The target was a coiled coil domain-containing protein from Pseudomonadota.

Target sequence: MDSKDEFVRMMHSKLDQWNNKIDALASKIDQTGDQVSTEYHQQIKVLHNKHDEVHKKLKDLEQSSEGAWEDMKVGVEIAWEDMNIGIDAAWDVIGEAINSAKSRFK

Starting minibinder sequence: SSSLSALSGGNLSPKLKKEIKELIEEIDEHSKKPDVKKAKKIIDKMIKILKKADPDNDDEIKMFKRLKKKIGNNEVALNFVVIHAKIILNEML

Predicted starting complex, target first:
């Protein structure tokens, strides 16, 4: 297995994990059942779009020549880091914010 | 029944109610055209409102301060916090 194939496999695994995390966040938001659910789901769509952007860059890298893919790797890594920061922060923020809101409702 | 509750936070001044309504409108406008700088200002305004409405409620104030610091300039994360602020503001009215 060459290093390009190894990178692609690793990134697909990471993207699958994040897709699951975005879906879990969406499910947590649905449990609130209030009017702001639409606004949160708009941000979930933004997260899905970022996931799709990384996935597209990865597909382009996978279809590239061996000489071209190393430059494309940098672009995938940058896009990955941006998405990773966004998803992790959103999960952290929403988890804390939703728990705080539920505590006030009691 | 609501007279005893007025001691806990259901008793907002007309001036503070106006500030809350104005911030809700600002959040709604931000949702149409998201911006990191505007989101941070909204969070700062939310903290000021919480201090005025319930200065002894450290938990909510600390939460917004911690979240703003933790998420930096990430637009998506800031938008989640701004939406949460709107939930609280509507409940205060």
């Amino acid at each position: 297995m060459d290093s390009k194939d190894e990178f692609v496999r690793m990134m697909h695994s990471k993207l699958d994990q994040w897709n699951n995390k975005i879906d879990a966040l969406a499910s947590k938001i649905d449990q609130t059942g209030d009017q702001v659910s639409t606004e949160y789901h708009q941000q979930i769509k933004v997260l899905h779009n970022k996931h799709d952007e990384v996935h597209k860059k990865l597909k382009d890298l996978e279809q590239s020549s061996e000489g071209a893919w190393e430059d494309m790797k940098v672009g995938v890594e940058i896009a990955w880091e941006d998405m990773n920061i966004g998803i992790d922060a959103a999960w952290d923020v929403i988890g804390e914010a939703i728990n705080s809101a539920k505590s006030r409702f009691k | 029944s609501s007279s005893l509750s007025a001691l806990s936070g259901g008793n907002l001044s007309p001036k503070l109610k106006k500030e809350i309504k104005e911030l809700i409108e600002e959040i709604d406008e931000h949702s149409k055209k998201p911006d990191v700088k505007k989101a941070k200002k909204i969070i700062d305004k939310m903290i000021k409102i919480l201090k005025k409405a319930d200065p002894d409620n450290d938990d909510e104030i600390k939460m917004f301060k911690r979240l703003k610091k933790k998420i930096g300039n990430n637009e998506v994360a800031l938008n989640f916090v701004v939406i949460h602020a709107k939930i609280i503001l509507n409940e205060m009215l």

The structures and outcomes that follow are a model's predictions, plausible but untested by experiment.

The variant S31L, in the binder's second helix, outperformed the starting design in silico. Serine had made no lasting contact, whereas leucine grazed target Q43, so the longer, nonpolar side chain may have extended the edge of the interface. This variant became the template, the best design so far and the basis for further edits.

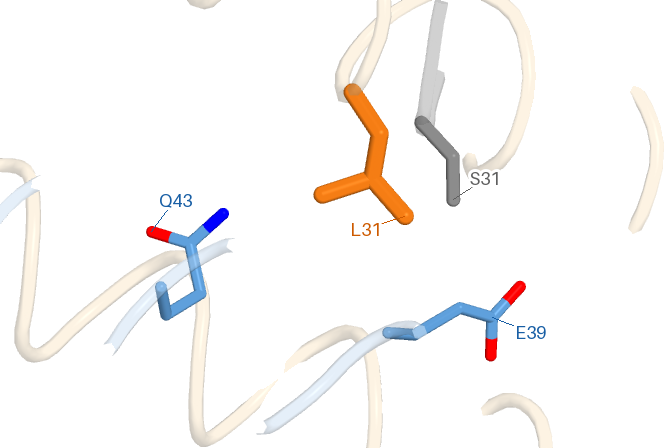
S31L beside target E39 and Q43, with the old side chain in gray, the new one in orange and the target's residues in blue. Throughout, dashed lines are the polar contacts of just the one model drawn; the text follows the consensus of the predictions, so the two can differ.

I88A, in the binder's fifth helix, ranked level with the template and was not kept. Neither isoleucine nor alanine held a contact with the target, which probably explains why trimming the side chain mattered so little.

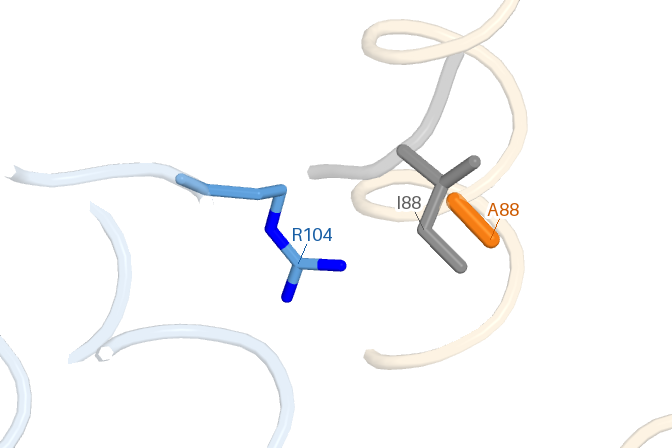
I88A, shown with target R104.

N79Y, also in the fifth helix, was strongly disfavored by the calculation. Asparagine had lain against target Q43 and hydrogen-bonded to it, while tyrosine only brushed it. Contacts shifted elsewhere too: binder F80 gained target L47 but lost V93 and I94. The bulky ring appeared to spoil a close polar pairing and disturb the packing nearby, and the template kept its asparagine.

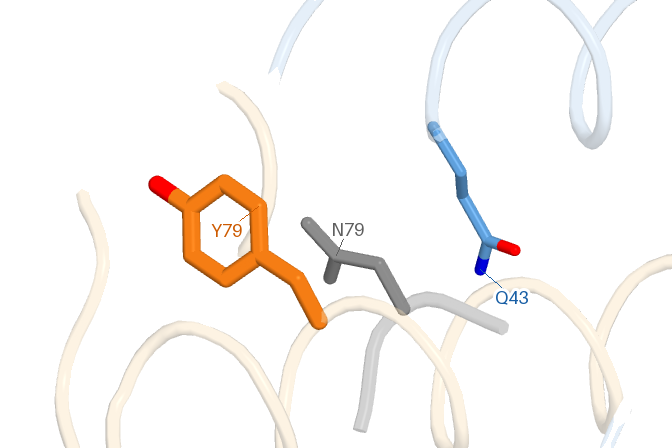
N79Y next to target Q43.

With I87G, further along that helix, the design ranked far higher and became the new template. Isoleucine had rested on target V36 and Y40; glycine lightly touched target D34, Q35 and V36. Meanwhile, binder F80 gained packing against target L25 and L47, and binder K86 against target V36. Removing a branched side chain beside the target's loop may have let the helix settle more snugly.

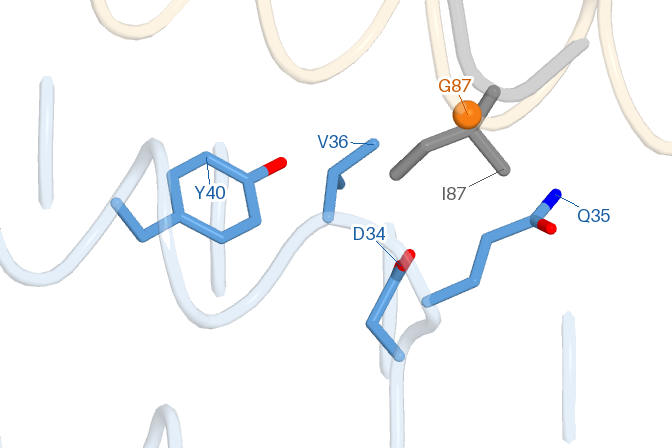
I87G among target D34, Q35, V36 and Y40.

Predicted binding was essentially unchanged by H84A, in the fifth helix, and the edit was set aside. Alanine gave up histidine's packing against target V93 and A97 but preserved the backbone hydrogen bond to target Y40. New contacts from binder E60, including a salt bridge to target R104, may have offset the loss.

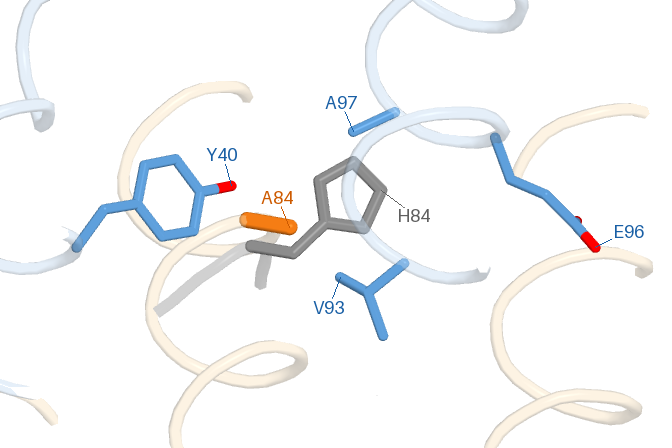
H84A with target Y40, V93, E96 and A97.

E60D, in the binder's fourth helix, performed on a par with the template, which stood. Glutamate had hydrogen-bonded to target S100 while lying near the like charge of target E96. The shorter aspartate merely skimmed S100, perhaps shedding an attraction and a repulsion together.

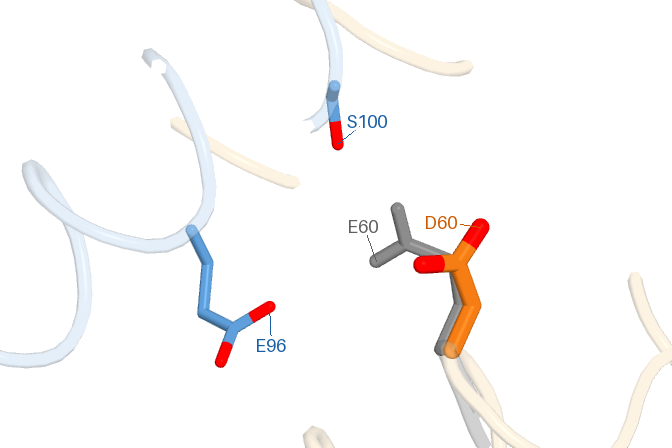
E60D near target E96 and S100.

The N79R variant underperformed in silico and was dropped. Arginine still leaned on target Q43, but without asparagine's hydrogen bond. Since tyrosine had lost the same bond, a short amide seemed to have the reach and geometry that this glutamine required.

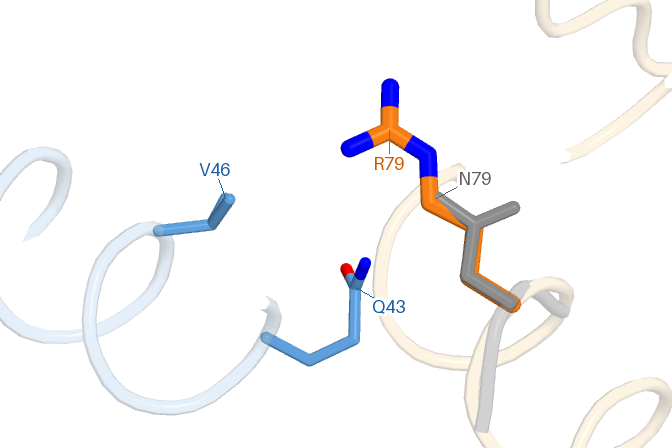
N79R alongside target Q43 and V46.

The calculation was indifferent to K70R, in the fourth helix, so lysine stayed. Both side chains formed a salt bridge with target D92, suggesting that either form of positive charge could serve.

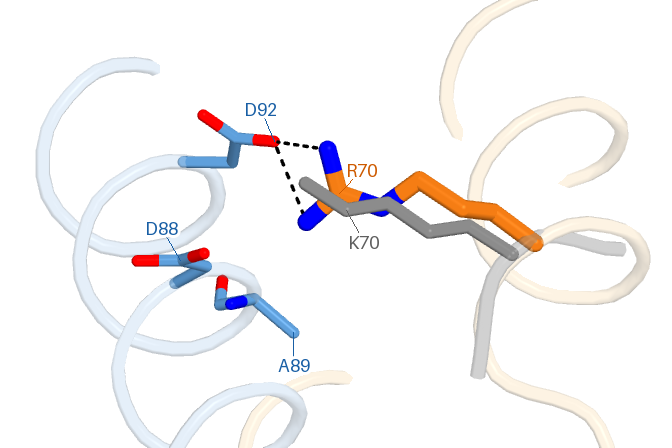
K70R with target D88, A89 and D92.

E26D, in the second helix, left the ranking much as it was and was not adopted. The edit conserved the negative charge, and neither acid steadily engaged the target. Binder I71 lost its contact with target A89, at no evident cost.

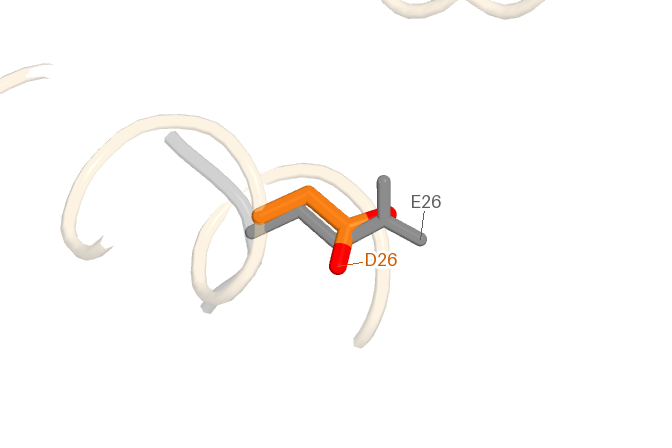
E26D, with no target residue near enough to be drawn.

F80R, in the fifth helix, was predicted to diminish binding sharply and was rejected. Phenylalanine had nestled among target L25, Y40, Q43, L47, A90 and V93, a largely hydrophobic pocket. With arginine, the model could not place the binder reliably, so the new contacts were unknown. The cost of burying a charge in place of an aromatic ring was a likely cause.

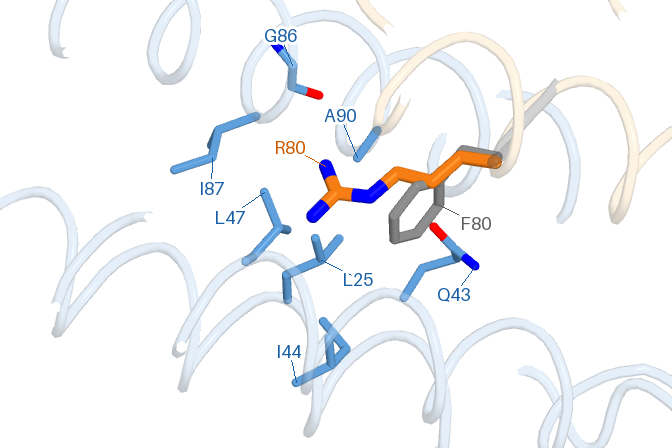
F80R laid onto the template's pose, amid target residues including L25, Q43, L47 and A90.

N74D, in the loop between the binder's fourth and fifth helices, ranked lower than the template. Asparagine had hydrogen-bonded to both the backbone and side chain of target D82 and rested against target I85. Aspartate lost these contacts and set a negative charge near D82. Although similar in shape, a carboxylate cannot donate hydrogen bonds as an amide does, and here it probably turned attraction into repulsion. Asparagine was retained.

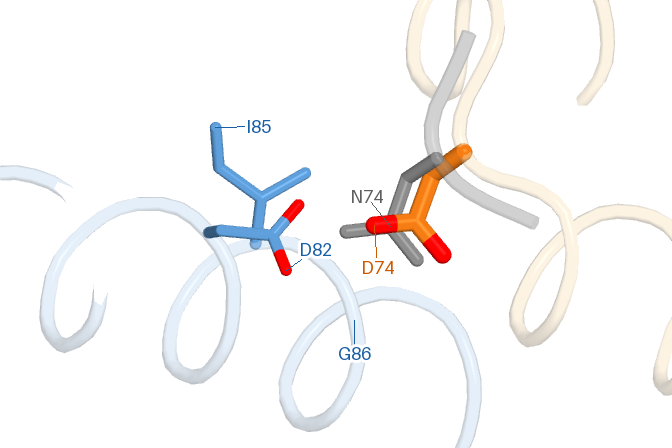
N74D beside target D82, I85 and G86.

The calculation disfavored V76N, early in the fifth helix, and valine remained. It had fitted against target V46, L47 and K50, whereas asparagine kept only the latter two. A polar amide was presumably a poorer partner for this mostly aliphatic surface.

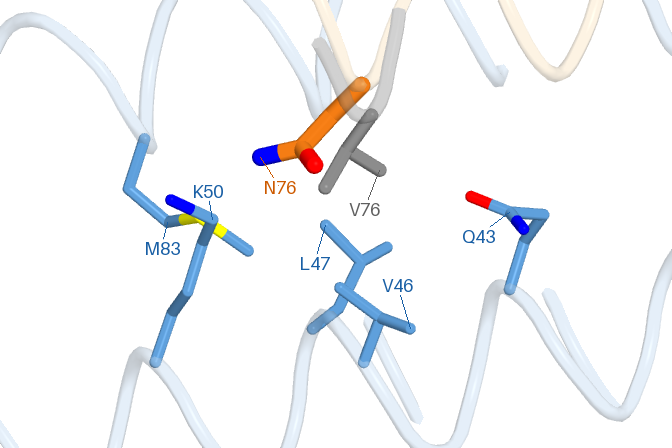
V76N with target residues including V46, L47 and K50.

E60R ranked alongside the template and did not replace it. Arginine made only glancing contact with target S100, losing glutamate's hydrogen bond but also removing the like charge near target E96. With both shortening and charge reversal tolerated, this binder position appeared to contribute little overall.

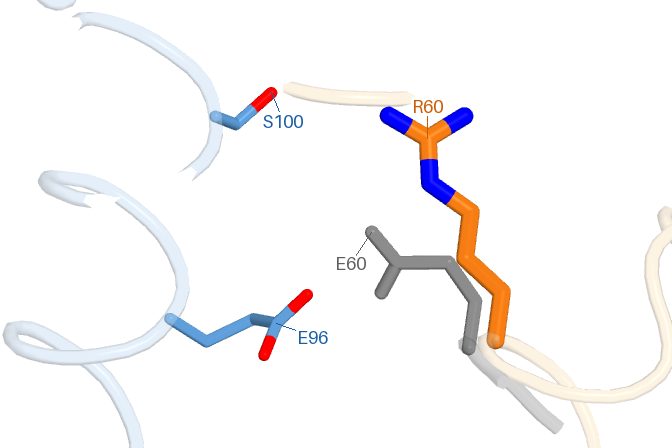
E60R, shown with target E96 and S100.

N90D, late in the fifth helix, was neither favored nor disfavored and was left out. Asparagine had packed against target Q35, and aspartate lightly touched target Q35 and V36. Unlike the same exchange at binder position 74, this one broke no hydrogen bond to the target and met no acid there, which may explain the tolerance.

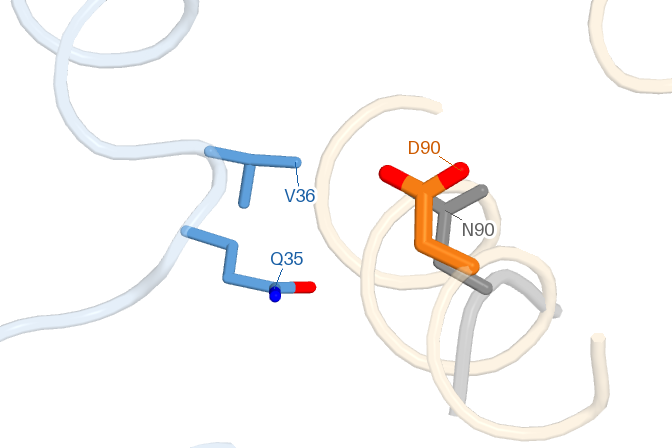
N90D next to target Q35 and V36.

L31R underperformed the template in silico. Leucine by then lay against target E39; arginine kept that contact and added a salt bridge to it. Among other shifts, binder F80 lost touch with target L25. The contacts gave no clear explanation, though exposed salt bridges often yield little because water competes for both charges. The template kept leucine.

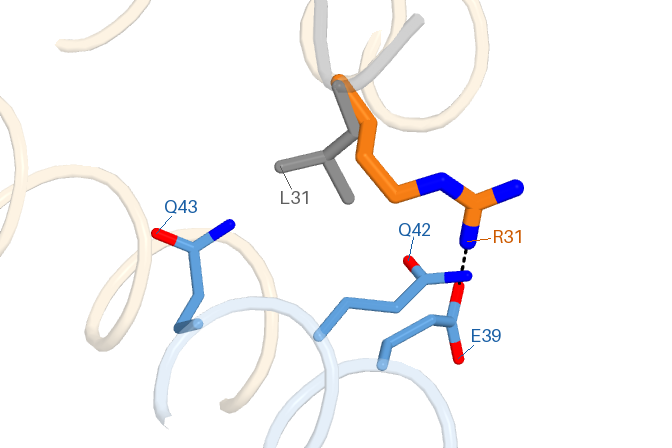
L31R near target E39, Q42 and Q43.

H84Y made no appreciable difference to predicted binding and was not carried forward. Tyrosine reproduced histidine's backbone hydrogen bond to target Y40 and its packing with target V93 and A97, and also reached target E96. As alanine had fared similarly, side-chain size seemed unimportant here.

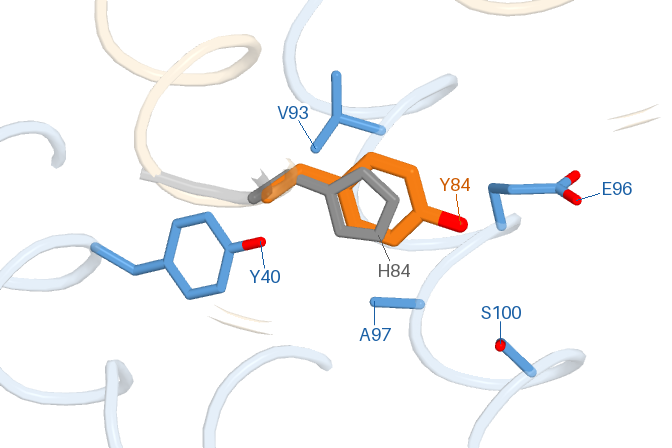
H84Y among target Y40, V93, E96, A97 and S100.

The K86L variant, in the fifth helix, roughly tied with the template, which was retained. Lysine had touched target V36 and formed a salt bridge with target E39, while leucine simply packed against both. Binder D28 also no longer lay near the like charge of target E39, so added packing and reduced repulsion may have balanced the lost ion pair.

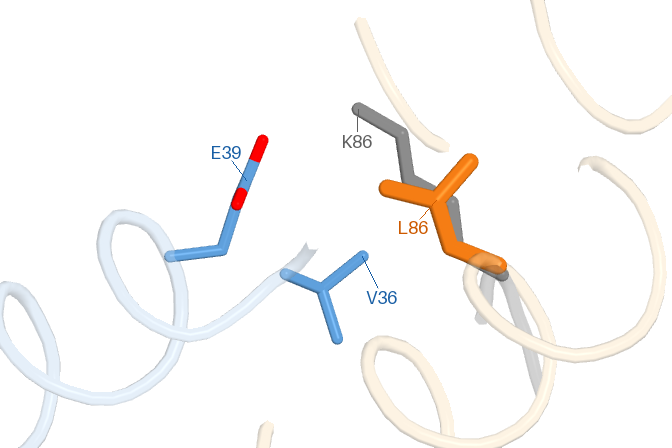
K86L beside target V36 and E39.

F80K ranked far lower than the template and was discarded. The phenylalanine ring had filled the pocket lined by target L25, Y40, Q43, L47, A90 and V93, whereas lysine yielded no trustworthy arrangement of the complex from which to read contacts. Together with the arginine variant, this suggested that a flexible, charged chain could not stand in for the ring in such nonpolar surroundings.

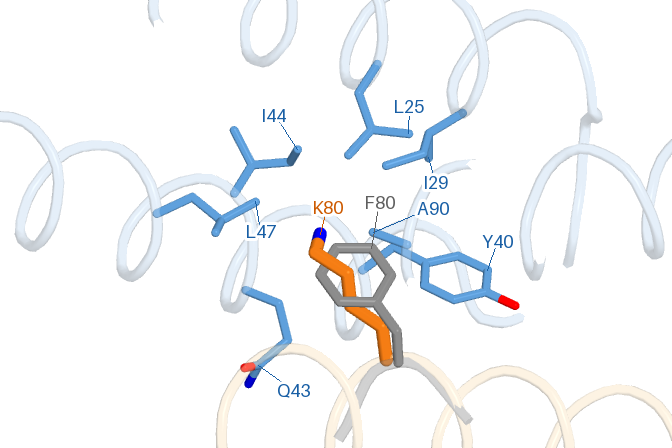
F80K superimposed on the template's pose, with target residues including L25, Y40, Q43, L47 and A90.

I71A, in the fourth helix, was predicted to boost binding, and the variant became the template. Isoleucine had pressed against target A89, whereas alanine made no lasting contact. Instead, binder K70 took up packing against target A89 and binder L67 against target V93, although binder F80 lost target L47. The smaller residue may have made room for its neighbors to fit more closely.

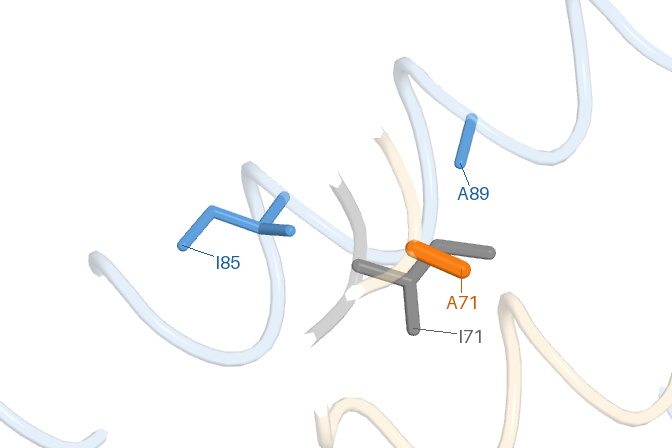
I71A next to target I85 and A89.

The best design overall carried S31L+I71A+I87G. It ranked far higher than the starting design, and its interface was predicted with confidence.

Final minibinder sequence: SSSLSALSGGNLSPKLKKEIKELIEEIDEHLKKPDVKKAKKIIDKMIKILKKADPDNDDEIKMFKRLKKKAGNNEVALNFVVIHAKGILNEML

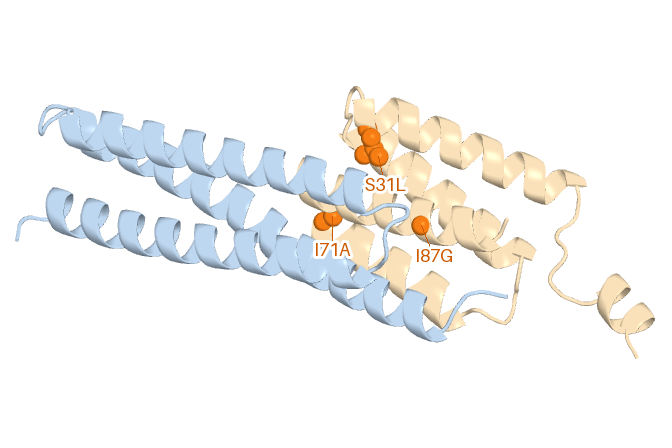
The whole final complex, with the target in pale blue, the binder in pale orange and the side chains that differ from the start as orange spheres.

Against this target, the predictions favored a nonpolar center on the binder's fifth helix: the ring of F80 in the pocket of target L25, Y40, Q43, A90, V93 and I94, and the aliphatic V76 against target V46, L47 and K50. Beside that center they favored short, hydrogen-bonding amides, with binder N79 paired to target Q43 and binder N74 to target D82. Leucine ranked above both serine and arginine at binder position 31, near target E39. Small residues were preferred at binder position 87, facing the target's loop at Q35 and V36, and at position 71, facing target A89, probably because they let neighboring side chains pack more closely.

Either lysine or arginine served at binder position 70 as a partner for target D92, and binder positions 26, 60, 84, 86, 88 and 90 tolerated the edits tried. The calculation most strongly disfavored a positive charge at binder position 80 and a bulky ring at 79. It also weighed against arginine at 31 or 79, an acid at 74 and a polar amide at 76.